The target is an alpha/beta hydrolase family protein from Actinomycetes, and the sequence shown may be one domain of it.

Target sequence: MEPGTVIITVPGLRGHVEEHWQTRLAAATPNVRPVPPLGRRNPSLDERVVDLHQAIESADGPVVIVAHSGGVITTIHWAARHAESVPGRIRGALLATPPDLAAELPAEYPTLATLAGLGWLPIPLKPLPFPSIVALSSNDTLGDPVRVRAMAAAWGSRIEEIGPVGHLNPASGYGDWPQAEPLITELCTMEVPR

Starting binder, a nanobody: QVQLQESGGGLVMTGGSLRLSCAVSGRISDEYLVAWFRQAPGKEREFVSGMIIVLNYTYSADSVKDRFTISRDKTKNTVYLQMNSLKPEDTAVYYCAADKLGYNGNAYSEGNFDYWGQGTQVTVSS

Co-folded model of the target and the binder:
């Protein structure tokens, strides 16, 4: 990790979960800061974007965003609203297993209608103004690989194919995800603008 | 392999309209991007308008956003560019391009498109 770079982790809809690889990364690595508030469920997108923006503004250096699932969608919305107001601040983003939100999610998640009412849809498809890597699972039930490749193309992201890892969460066996480290290191070495 | 052939170019007056066609031979599935690029004399080739097929999403460069529309007729295996309110600065060779989604899917950069037509000239007169 390059000194002075702040890593901000952005969780999915359930917030930060103790046994999740993002939480373990934050506990094990200096300069990793999870986006507050910890533990909240189903907040509006606006609240999530505000929390992310405040974390970015308060960082004492260049930022690498590390987002998972709904955290990817939070990051995309944040970028559409705010990235131009903080030019050069984001060195890069790791966008792990974004959901495509094209079909209804499993019952433990809100409906698409509820997510739309909370501001999550439509997902912005404008190019990101910073380097990014989409980590693509071949068997993620929340993100069809073809649709995720298409979203990455719209964002201008490079795809890292990470194999049949499900949704890259504790339920699919990913309380640890050591492949995050080389990807984060790559993003930390990038210059903006590229 | 995918092969692309543009048609419909020509001379048109400022303010006029023109519809370009791109006949596609081969299969373009949901895993493809399709796009139009253009190159004016003395300038680099630039992105004009594109479609991400699986998302049913169309997008355009800011300079043409309210005037040009990309569309597709799946049954005729043809991609179109409808150009309205044409201006002299739209004078260019227009290229149809396609790409199968892969590792580096920048939907806006010519460097990420594998398949190209030969181009069709559009000339907009005063």
């Amino acid at each position: 990790m390059e000194p002075g770079t702040v890593i901000i982790t952005v969780p999915g809809l359930r917030g930060h979960v103790e046994e999740h690889w993002q939480t373990r990364l934050a506990a094990a690595t200096p300069n990793v800061r999870p986006v507050p508030p910890l533990g909240r469920r189903n907040p509006s997108l606006d609240e999530r974007v505000v929390d992310l923006h405040q974390a970015i503004e308060s960082a004492d250096g260049p930022v690498v965003i590390v987002a998972h699932s709904g955290g990817v969608i939070t990051t995309i919305h944040w970028a559409a609203r705010h990235a131009e107001s903080v030019p050069g601040r984001i060195r890069g983003a790791l966008l792990a297993t974004p959901p495509d939100l094209a079909a209804e999610l499993p019952a433990e998640y809100p409906t698409l209608a509820t997510l739309a009412g909370l501001g999550w849809l439509p997902i912005p498809l404008k190019p990101l103004p910073f380097p990014s890597i989409v980590a693509l699972s071949s068997n993620d039930t929340l993100g069809d690989p073809v649709r995720v490749r298409a979203m990455a193309a719209a964002w201008g992201s490079r795809i890292e194919e990470i194999g049949p890892v499900g949704h890259l969460n504790p339920a699919s066996g990913y309380g640890d995800w050591p492949q995050a480290e080389p990807l984060i290191t790559e993003l930390c070495t990038m210059e903006v603008p590229r | 392999q995918v092969q692309l052939q543009e048609s419909g170019g020509g001379l048109v007056m400022t303010g006029g309209s023109l519809r370009l066609s791109c006949a596609v031979s081969g299969r373009i599935s949901d895993e493809y991007l399709v796009a139009w690029f253009r190159q004016a004399p003395g300038k680099e080739r630039e992105f004009v308008s594109g479609m991400i097929i699986v998302l049913n999403y169309t997008y355009s460069a800011d300079s043409v956003k309210d005037r040009f529309t990309i569309s597709r007729d799946k049954t005729k295996n043809t991609v179109y560019l409808q150009m309205n309110s044409l201006k002299p600065e739209d004078t260019a060779v227009y290229y149809c391009a396609a790409d199968k989604l892969g590792y580096n899917g920048n939907a806006y950069s010519e460097g990420n498109f594998d398949y190209w037509g030969q181009g069709t000239q559009v000339t907009v007169s005063s």

All structures here are computer models, and every verdict on binding is computed from those models rather than measured; residues are numbered sequentially along each chain.

The first variant carries the changes L101K and Y108I, both in the binder's CDR3. In the starting design, which serves as the reference, L101 rests against the target's R149 and A150, while Y108 lies on P127 and A154 and its side chain hydrogen-bonds to the backbone of A154. Predicted affinity is far lower, and the model finds no trustworthy placement for the variant. One likely reason is charge: K101 would bring a positive group close to the target's R149. The starting design remains the reference.

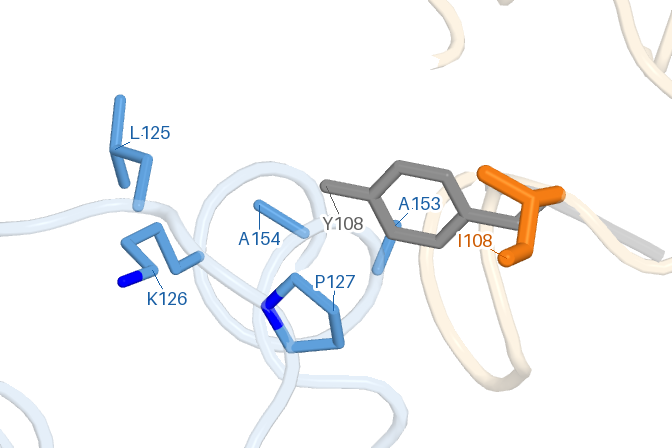
Close-up of Y108I, with the variant laid onto the earlier design's pose: old side chain gray, new one orange, and target residues L125, K126, P127, A153 and A154 blue. Here and below, any dashes link polar atoms that lie close in one sampled model; the text counts only contacts that most of the models share.

The next variant combines Y103R, N106Y and G111R, all in CDR3. In the reference, Y103 pairs backbone to backbone with the target's I159 and its ring lies against E161; N106 makes only slight contact with A153 and G156, and G111 has no lasting contact. The modelled interface improves clearly, so all three changes are carried into a new reference. R103 keeps the backbone pairing, and Y106 now covers the target's P127 and G156, whereas R111 still touches nothing steadily. There are losses too: G105 no longer pairs with A153, and Y108 gives up its hydrogen bond to A154. The larger aromatic surface of Y106 against a proline probably helps, though the three changes are not separated.

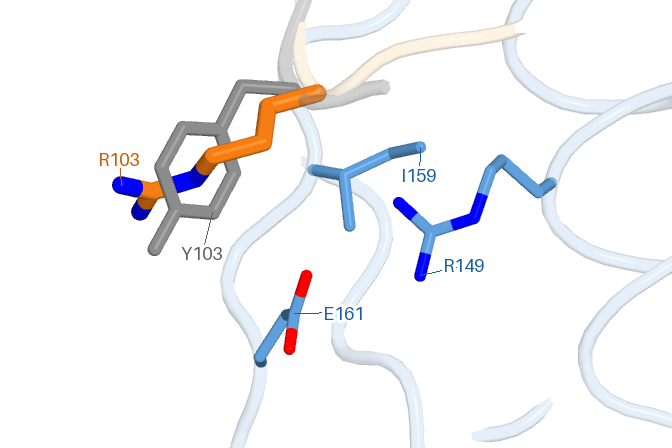
Close-up of Y103R with target residues R149, I159 and E161.

V54T in CDR2 is now combined with L101V and R103S in CDR3. V54 sits on the target's V146 and R147 and makes a backbone hydrogen bond to R147; L101 contacts R149 and A150; R103 supplies the backbone pairing with I159. The modelled interface deteriorates severely, and the reference stands. T54 keeps all its contacts and adds A150, but V101 loses A150 and S103 loses its hold on the target altogether. Valine's shorter side chain may explain the lost contact at 101. The contacts give no reason to blame T54, but they do not clear it either.

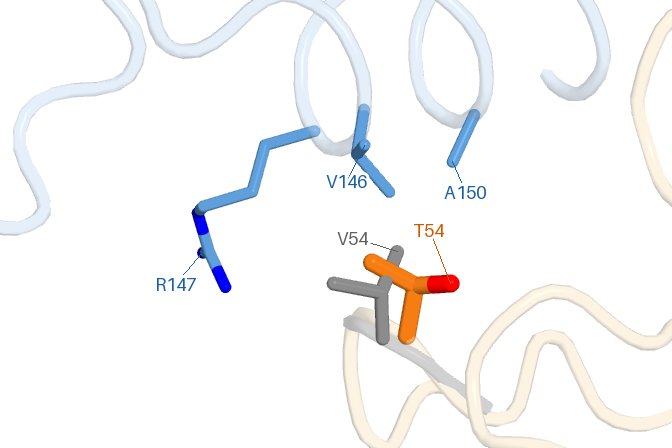
Close-up of V54T with target residues V146, R147 and A150.

Another variant pairs D30Y in CDR1 with Y108R in CDR3. D30 only grazes the target's V146, and Y108, since the last update of the reference, has no stable partner. Predicted affinity is higher by a clear margin, and both changes join the reference. Y30 now lies against V146 and R108 against P127, while V54 loses its contact with R147 but keeps its backbone hydrogen bond there. Exchanging a small charged side chain for a large aromatic one probably suits the hydrophobic V146; how much each change contributes is unknown.

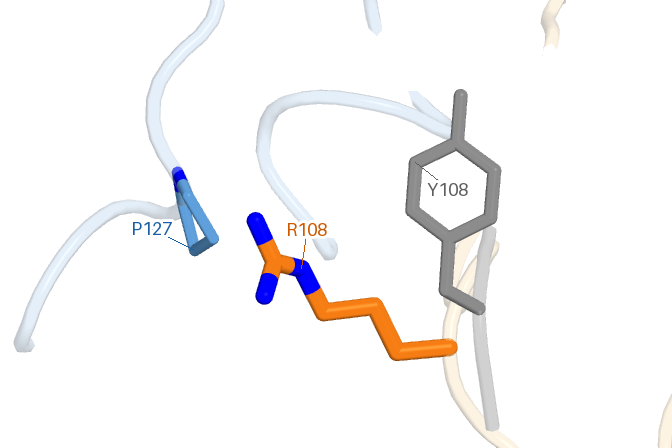
Close-up of Y108R with target residue P127.

L55F and Y57L, both in CDR2, are tried together with G105K in CDR3. L55 fills a hydrophobic patch formed by the target's L125, A150 and M151; Y57 also touches L125, and G105 lightly meets A153 and S157. The result is a far lower predicted affinity, with no reliable pose, and the reference is kept. Size may matter most at 105, where lysine puts a long side chain in place of none at all.

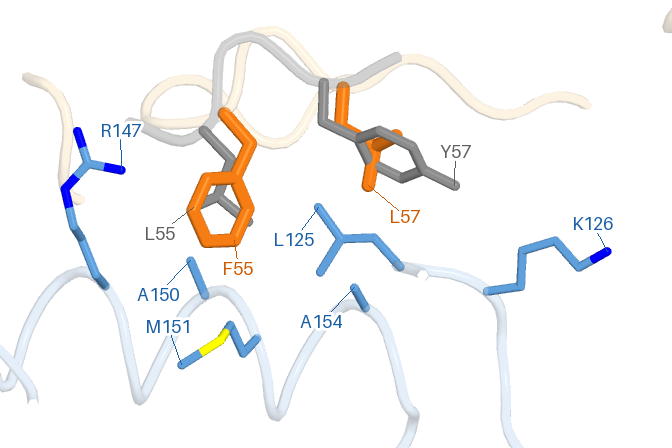
Close-up of L55F and Y57L with target residues L125, K126, R147, A150, M151 and A154.

In CDR3, L101N accompanies Y106L. The reference places L101 on the target's A150 and Y106 on G156. The modelled interface deteriorates badly, and the model cannot settle how the variant sits, so neither change is kept. Asparagine is polar where leucine offered a hydrophobic surface to an alanine, which plausibly costs contact, but the effect of Y106L cannot be told apart from it.

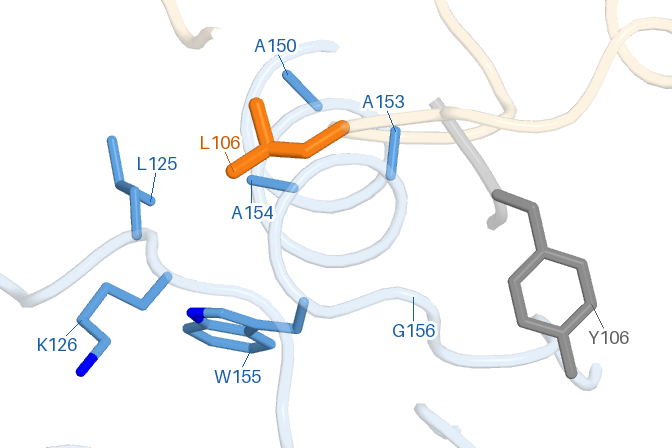
Close-up of Y106L, with the variant laid onto the earlier design's pose, and target residues L125, K126, A150, A153, A154, W155 and G156.

Y30T in CDR1 is joined by V54T in CDR2. Both reference residues lie on the target's V146, and V54 adds its backbone hydrogen bond to R147. Predicted affinity falls far below that of the reference, which stays in place. T30 loses touch with the target, while T54 retains its bond and its place on V146 and also reaches R147 and A150. Threonine is probably too small at position 30 to replace the tyrosine ring.

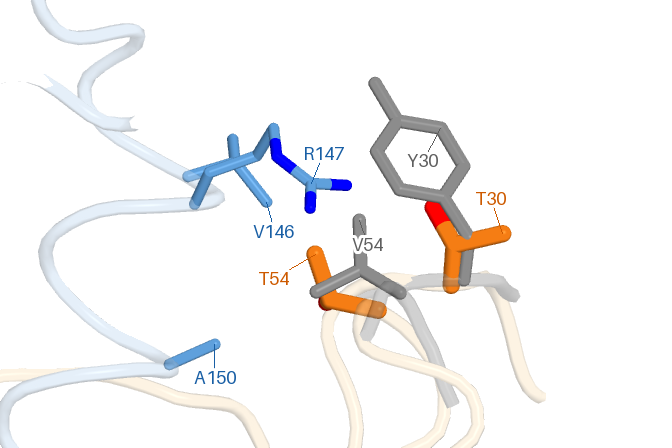
Close-up of V54T and Y30T with target residues V146, R147 and A150.

Two CDR3 changes, L101Y and R103E, make up the following variant. L101 contacts the target's A150, and R103 has only a light touch on I159. The modelled interface deteriorates drastically and yields no dependable pose; the reference is unchanged. Tyrosine is bulkier than leucine and may not fit as well beside A150. No contacts are available to show what E103 does.

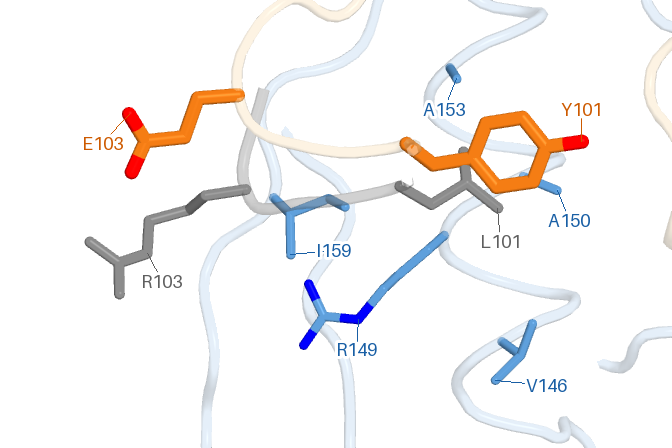
Close-up of L101Y and R103E with target residues V146, R149, A150, A153 and I159.

E31M in CDR1 is paired with A107W in CDR3. E31 lies on the target's V146; A107 both pairs through its backbone with A153 and rests against that residue. Predicted affinity is much lower, without a credible placement, and both changes are dropped. Tryptophan is far larger than alanine, so it may crowd the close approach to A153. Why E31M might hurt is not evident from the contacts.

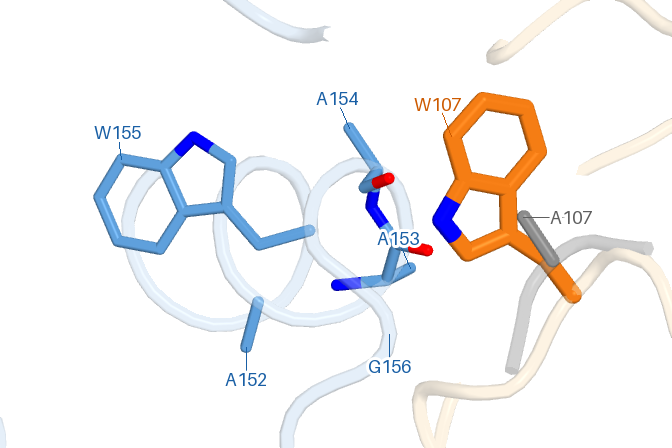
Close-up of A107W, with the variant laid onto the earlier design's pose, and target residues A152, A153, A154, W155 and G156.

G102L, G105L and Y106R all fall in CDR3. G102 makes a backbone hydrogen bond to the target's R149, G105 lightly touches A153 and S157, and Y106 covers G156. The modelled interface deteriorates greatly, its pose is not trustworthy, and the reference holds. Two glycines gain bulky side chains at once, which may well disturb the loop's close contact with the target, though Y106R could share the blame.

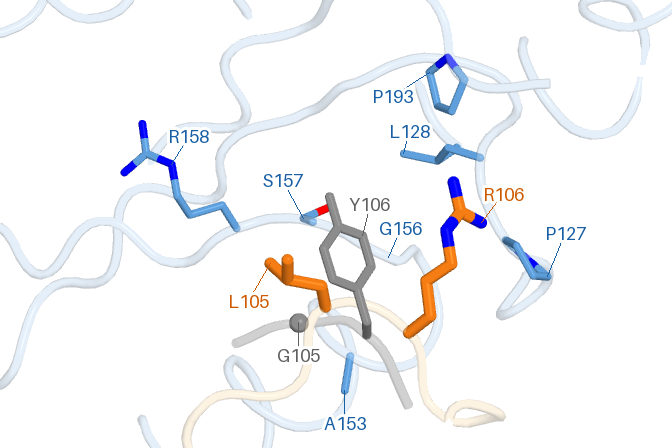
Close-up of Y106R and G105L with target residues P127, L128, A153, G156, S157, R158 and P193.

One change in each loop comes next: E31I in CDR1, L55M in CDR2 and G105W in CDR3. E31 contacts the target's V146, L55 occupies the patch of L125, A150 and M151, and G105 brushes A153 and S157. Predicted affinity is again far lower, with no pose to rely on, and the reference does not move. The largest shift in size is glycine to tryptophan at 105, a plausible source of clashes, but the three effects remain entangled.

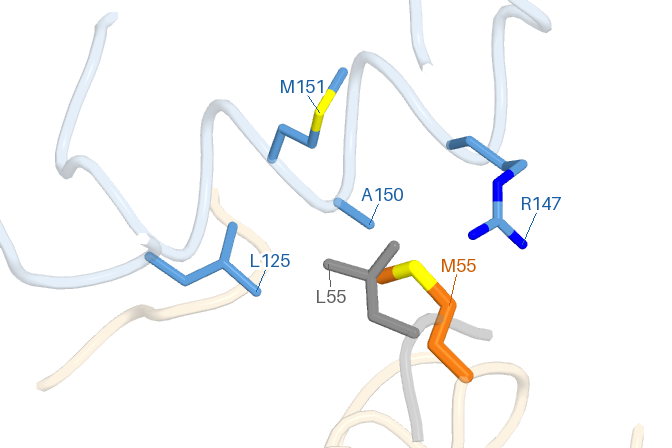
Close-up of L55M, with the variant laid onto the earlier design's pose, and target residues L125, R147, A150 and M151.

L55G in CDR2 is combined with Y106D in CDR3. L55 contacts the target's L125, A150 and M151, and Y106 contacts G156. The modelled interface deteriorates heavily and the pose becomes uncertain, so the reference persists. Glycine has no side chain with which to cover the hydrophobic patch, a likely loss whatever Y106D adds to it.

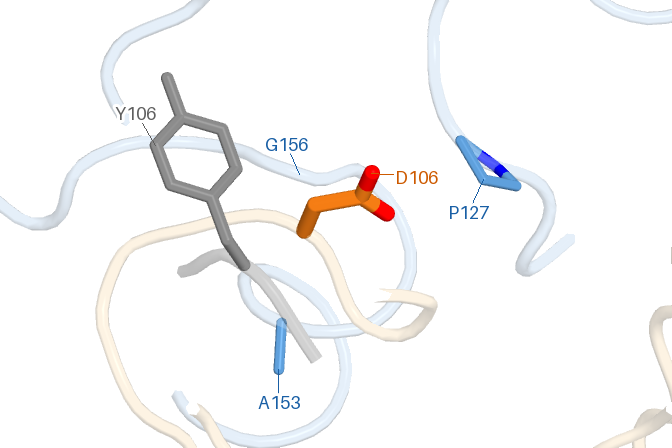
Close-up of Y106D with target residues P127, A153 and G156.

Position 55 changes again in L55Q, this time alongside G102V in CDR3. The leucine covers the same three target residues, L125, A150 and M151, and G102 holds R149 through a backbone hydrogen bond. Predicted affinity drops far below the reference, which is retained, and no firm pose emerges. Glutamine's polar end is probably a poor match for that hydrophobic patch; the share due to G102V is unknown.

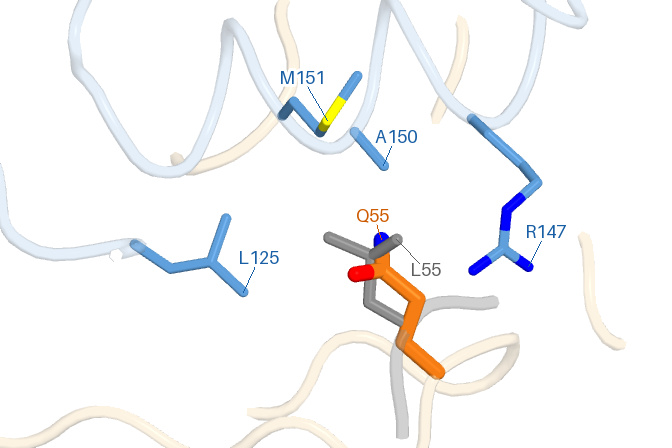
Close-up of L55Q, with the variant laid onto the earlier design's pose, and target residues L125, R147, A150 and M151.

Y57F in CDR2 goes with A107Q in CDR3. Y57 lies on the target's L125, while A107 pairs by backbone with A153 and sits closely against it. The modelled interface deteriorates by a wide margin, its placement is unreliable, and neither change is adopted. Y57F removes only a hydroxyl, whereas glutamine is both longer and more polar than alanine, so A107Q is the likelier culprit, though this is unproven.

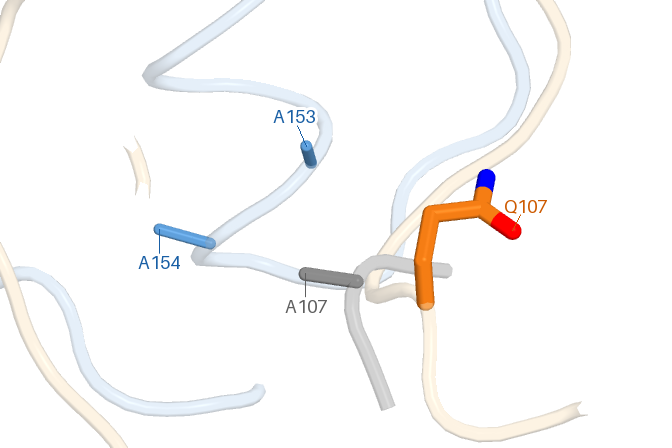
Close-up of A107Q with target residues A153 and A154.

L55I in CDR2 meets G102T and Y106L in CDR3. L55 touches the target's L125, A150 and M151, G102 hydrogen-bonds through its backbone to R149, and Y106 sits on G156. Predicted affinity is far lower, and the reference is kept. I55 loses M151, T102 loses the bond and merely skims R149 and I159, and L106 shifts to A153. Elsewhere, V54 gains contact with R147 and Y57 with A154, but I52 loses A154, and the backbone links from V54 to R147 and from A107 to A153 disappear. The added side chain at 102 may help to dislodge the loop.

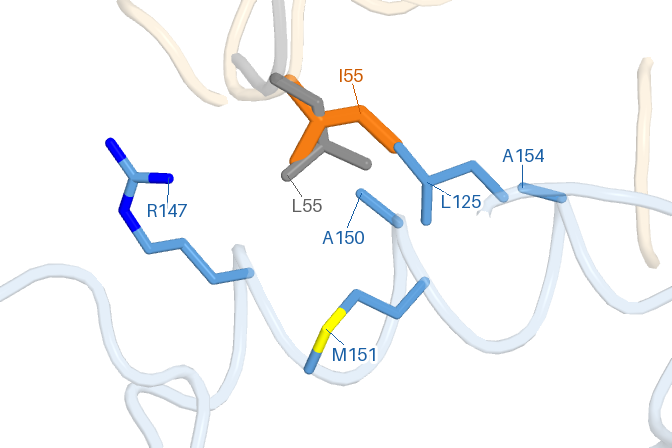
Close-up of L55I with target residues L125, R147, A150, M151 and A154.

S29N in CDR1 and S109Y in CDR3 form another variant. Neither serine has a lasting contact with the target. The modelled interface improves clearly, and both changes enter the reference. N29 still makes no steady contact, but Y109 lies on the target's P193 and R194, and its side chain hydrogen-bonds to the backbone of R194; Y106 also gains P193. A large aromatic residue with a hydroxyl probably uses a surface that serine is too small to cover.

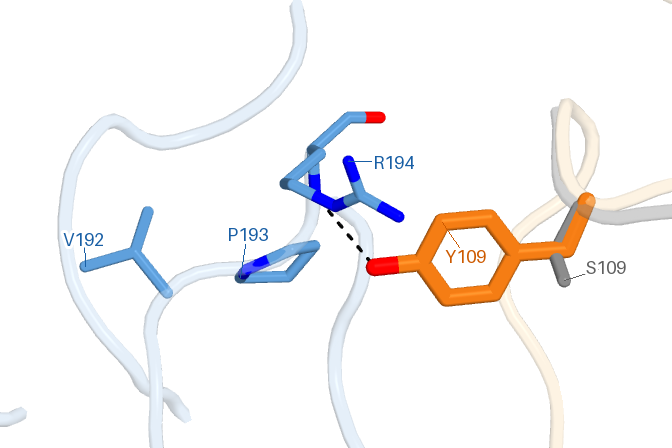
Close-up of S109Y with target residues V192, P193 and R194.

This variant is the best design overall, and its predicted affinity is far higher than that of the starting design. It carries S29N, D30Y, Y103R, N106Y, Y108R, S109Y and G111R.

Final binder: QVQLQESGGGLVMTGGSLRLSCAVSGRINYEYLVAWFRQAPGKEREFVSGMIIVLNYTYSADSVKDRFTISRDKTKNTVYLQMNSLKPEDTAVYYCAADKLGRNGYARYERNFDYWGQGTQVTVSS

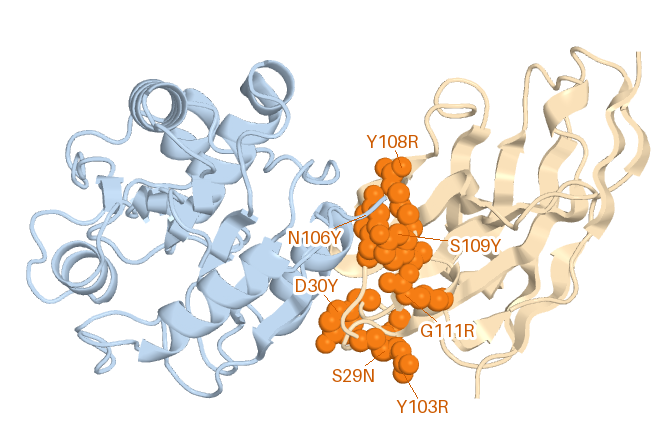
The whole final complex, with the target pale blue, the binder pale orange, and the side chains that differ from the start shown as orange spheres.

The predictions favor a binder that offers this target a hydrophobic CDR2, aromatic side chains at its edges and a slim CDR3 backbone. Because every variant combines changes, these lessons concern positions more firmly than single substitutions. L55 is the clearest anchor: it covers the target's L125, A150 and M151, and every variant replacing it, whether with F, M, G, Q or I, fares far worse. L101, against R149 and A150, shows the same pattern with K, V, N and Y. Y57 on L125 is also best left alone. V54 is less settled, since threonine keeps its contacts in both failed variants.

Tyrosine appears to suit position 30, against V146, and positions 106 and 109, near P127, G156, P193 and R194. R108 contacts P127 in the improved designs, though its own contribution is not isolated. E31 is worth keeping, although its contacts do not show why M or I should be worse. Close to the target's R149 and A153, the predictions favor glycine at 102 and 105 and alanine at 107; larger side chains there appear only in variants that do far worse. N104, never changed, hydrogen-bonds through its side chain to the backbone of I159 in the final model and is sensibly preserved. R103 is preferable to S or E in the combinations tried, while N29 and R111 make no steady contact, so their value remains open.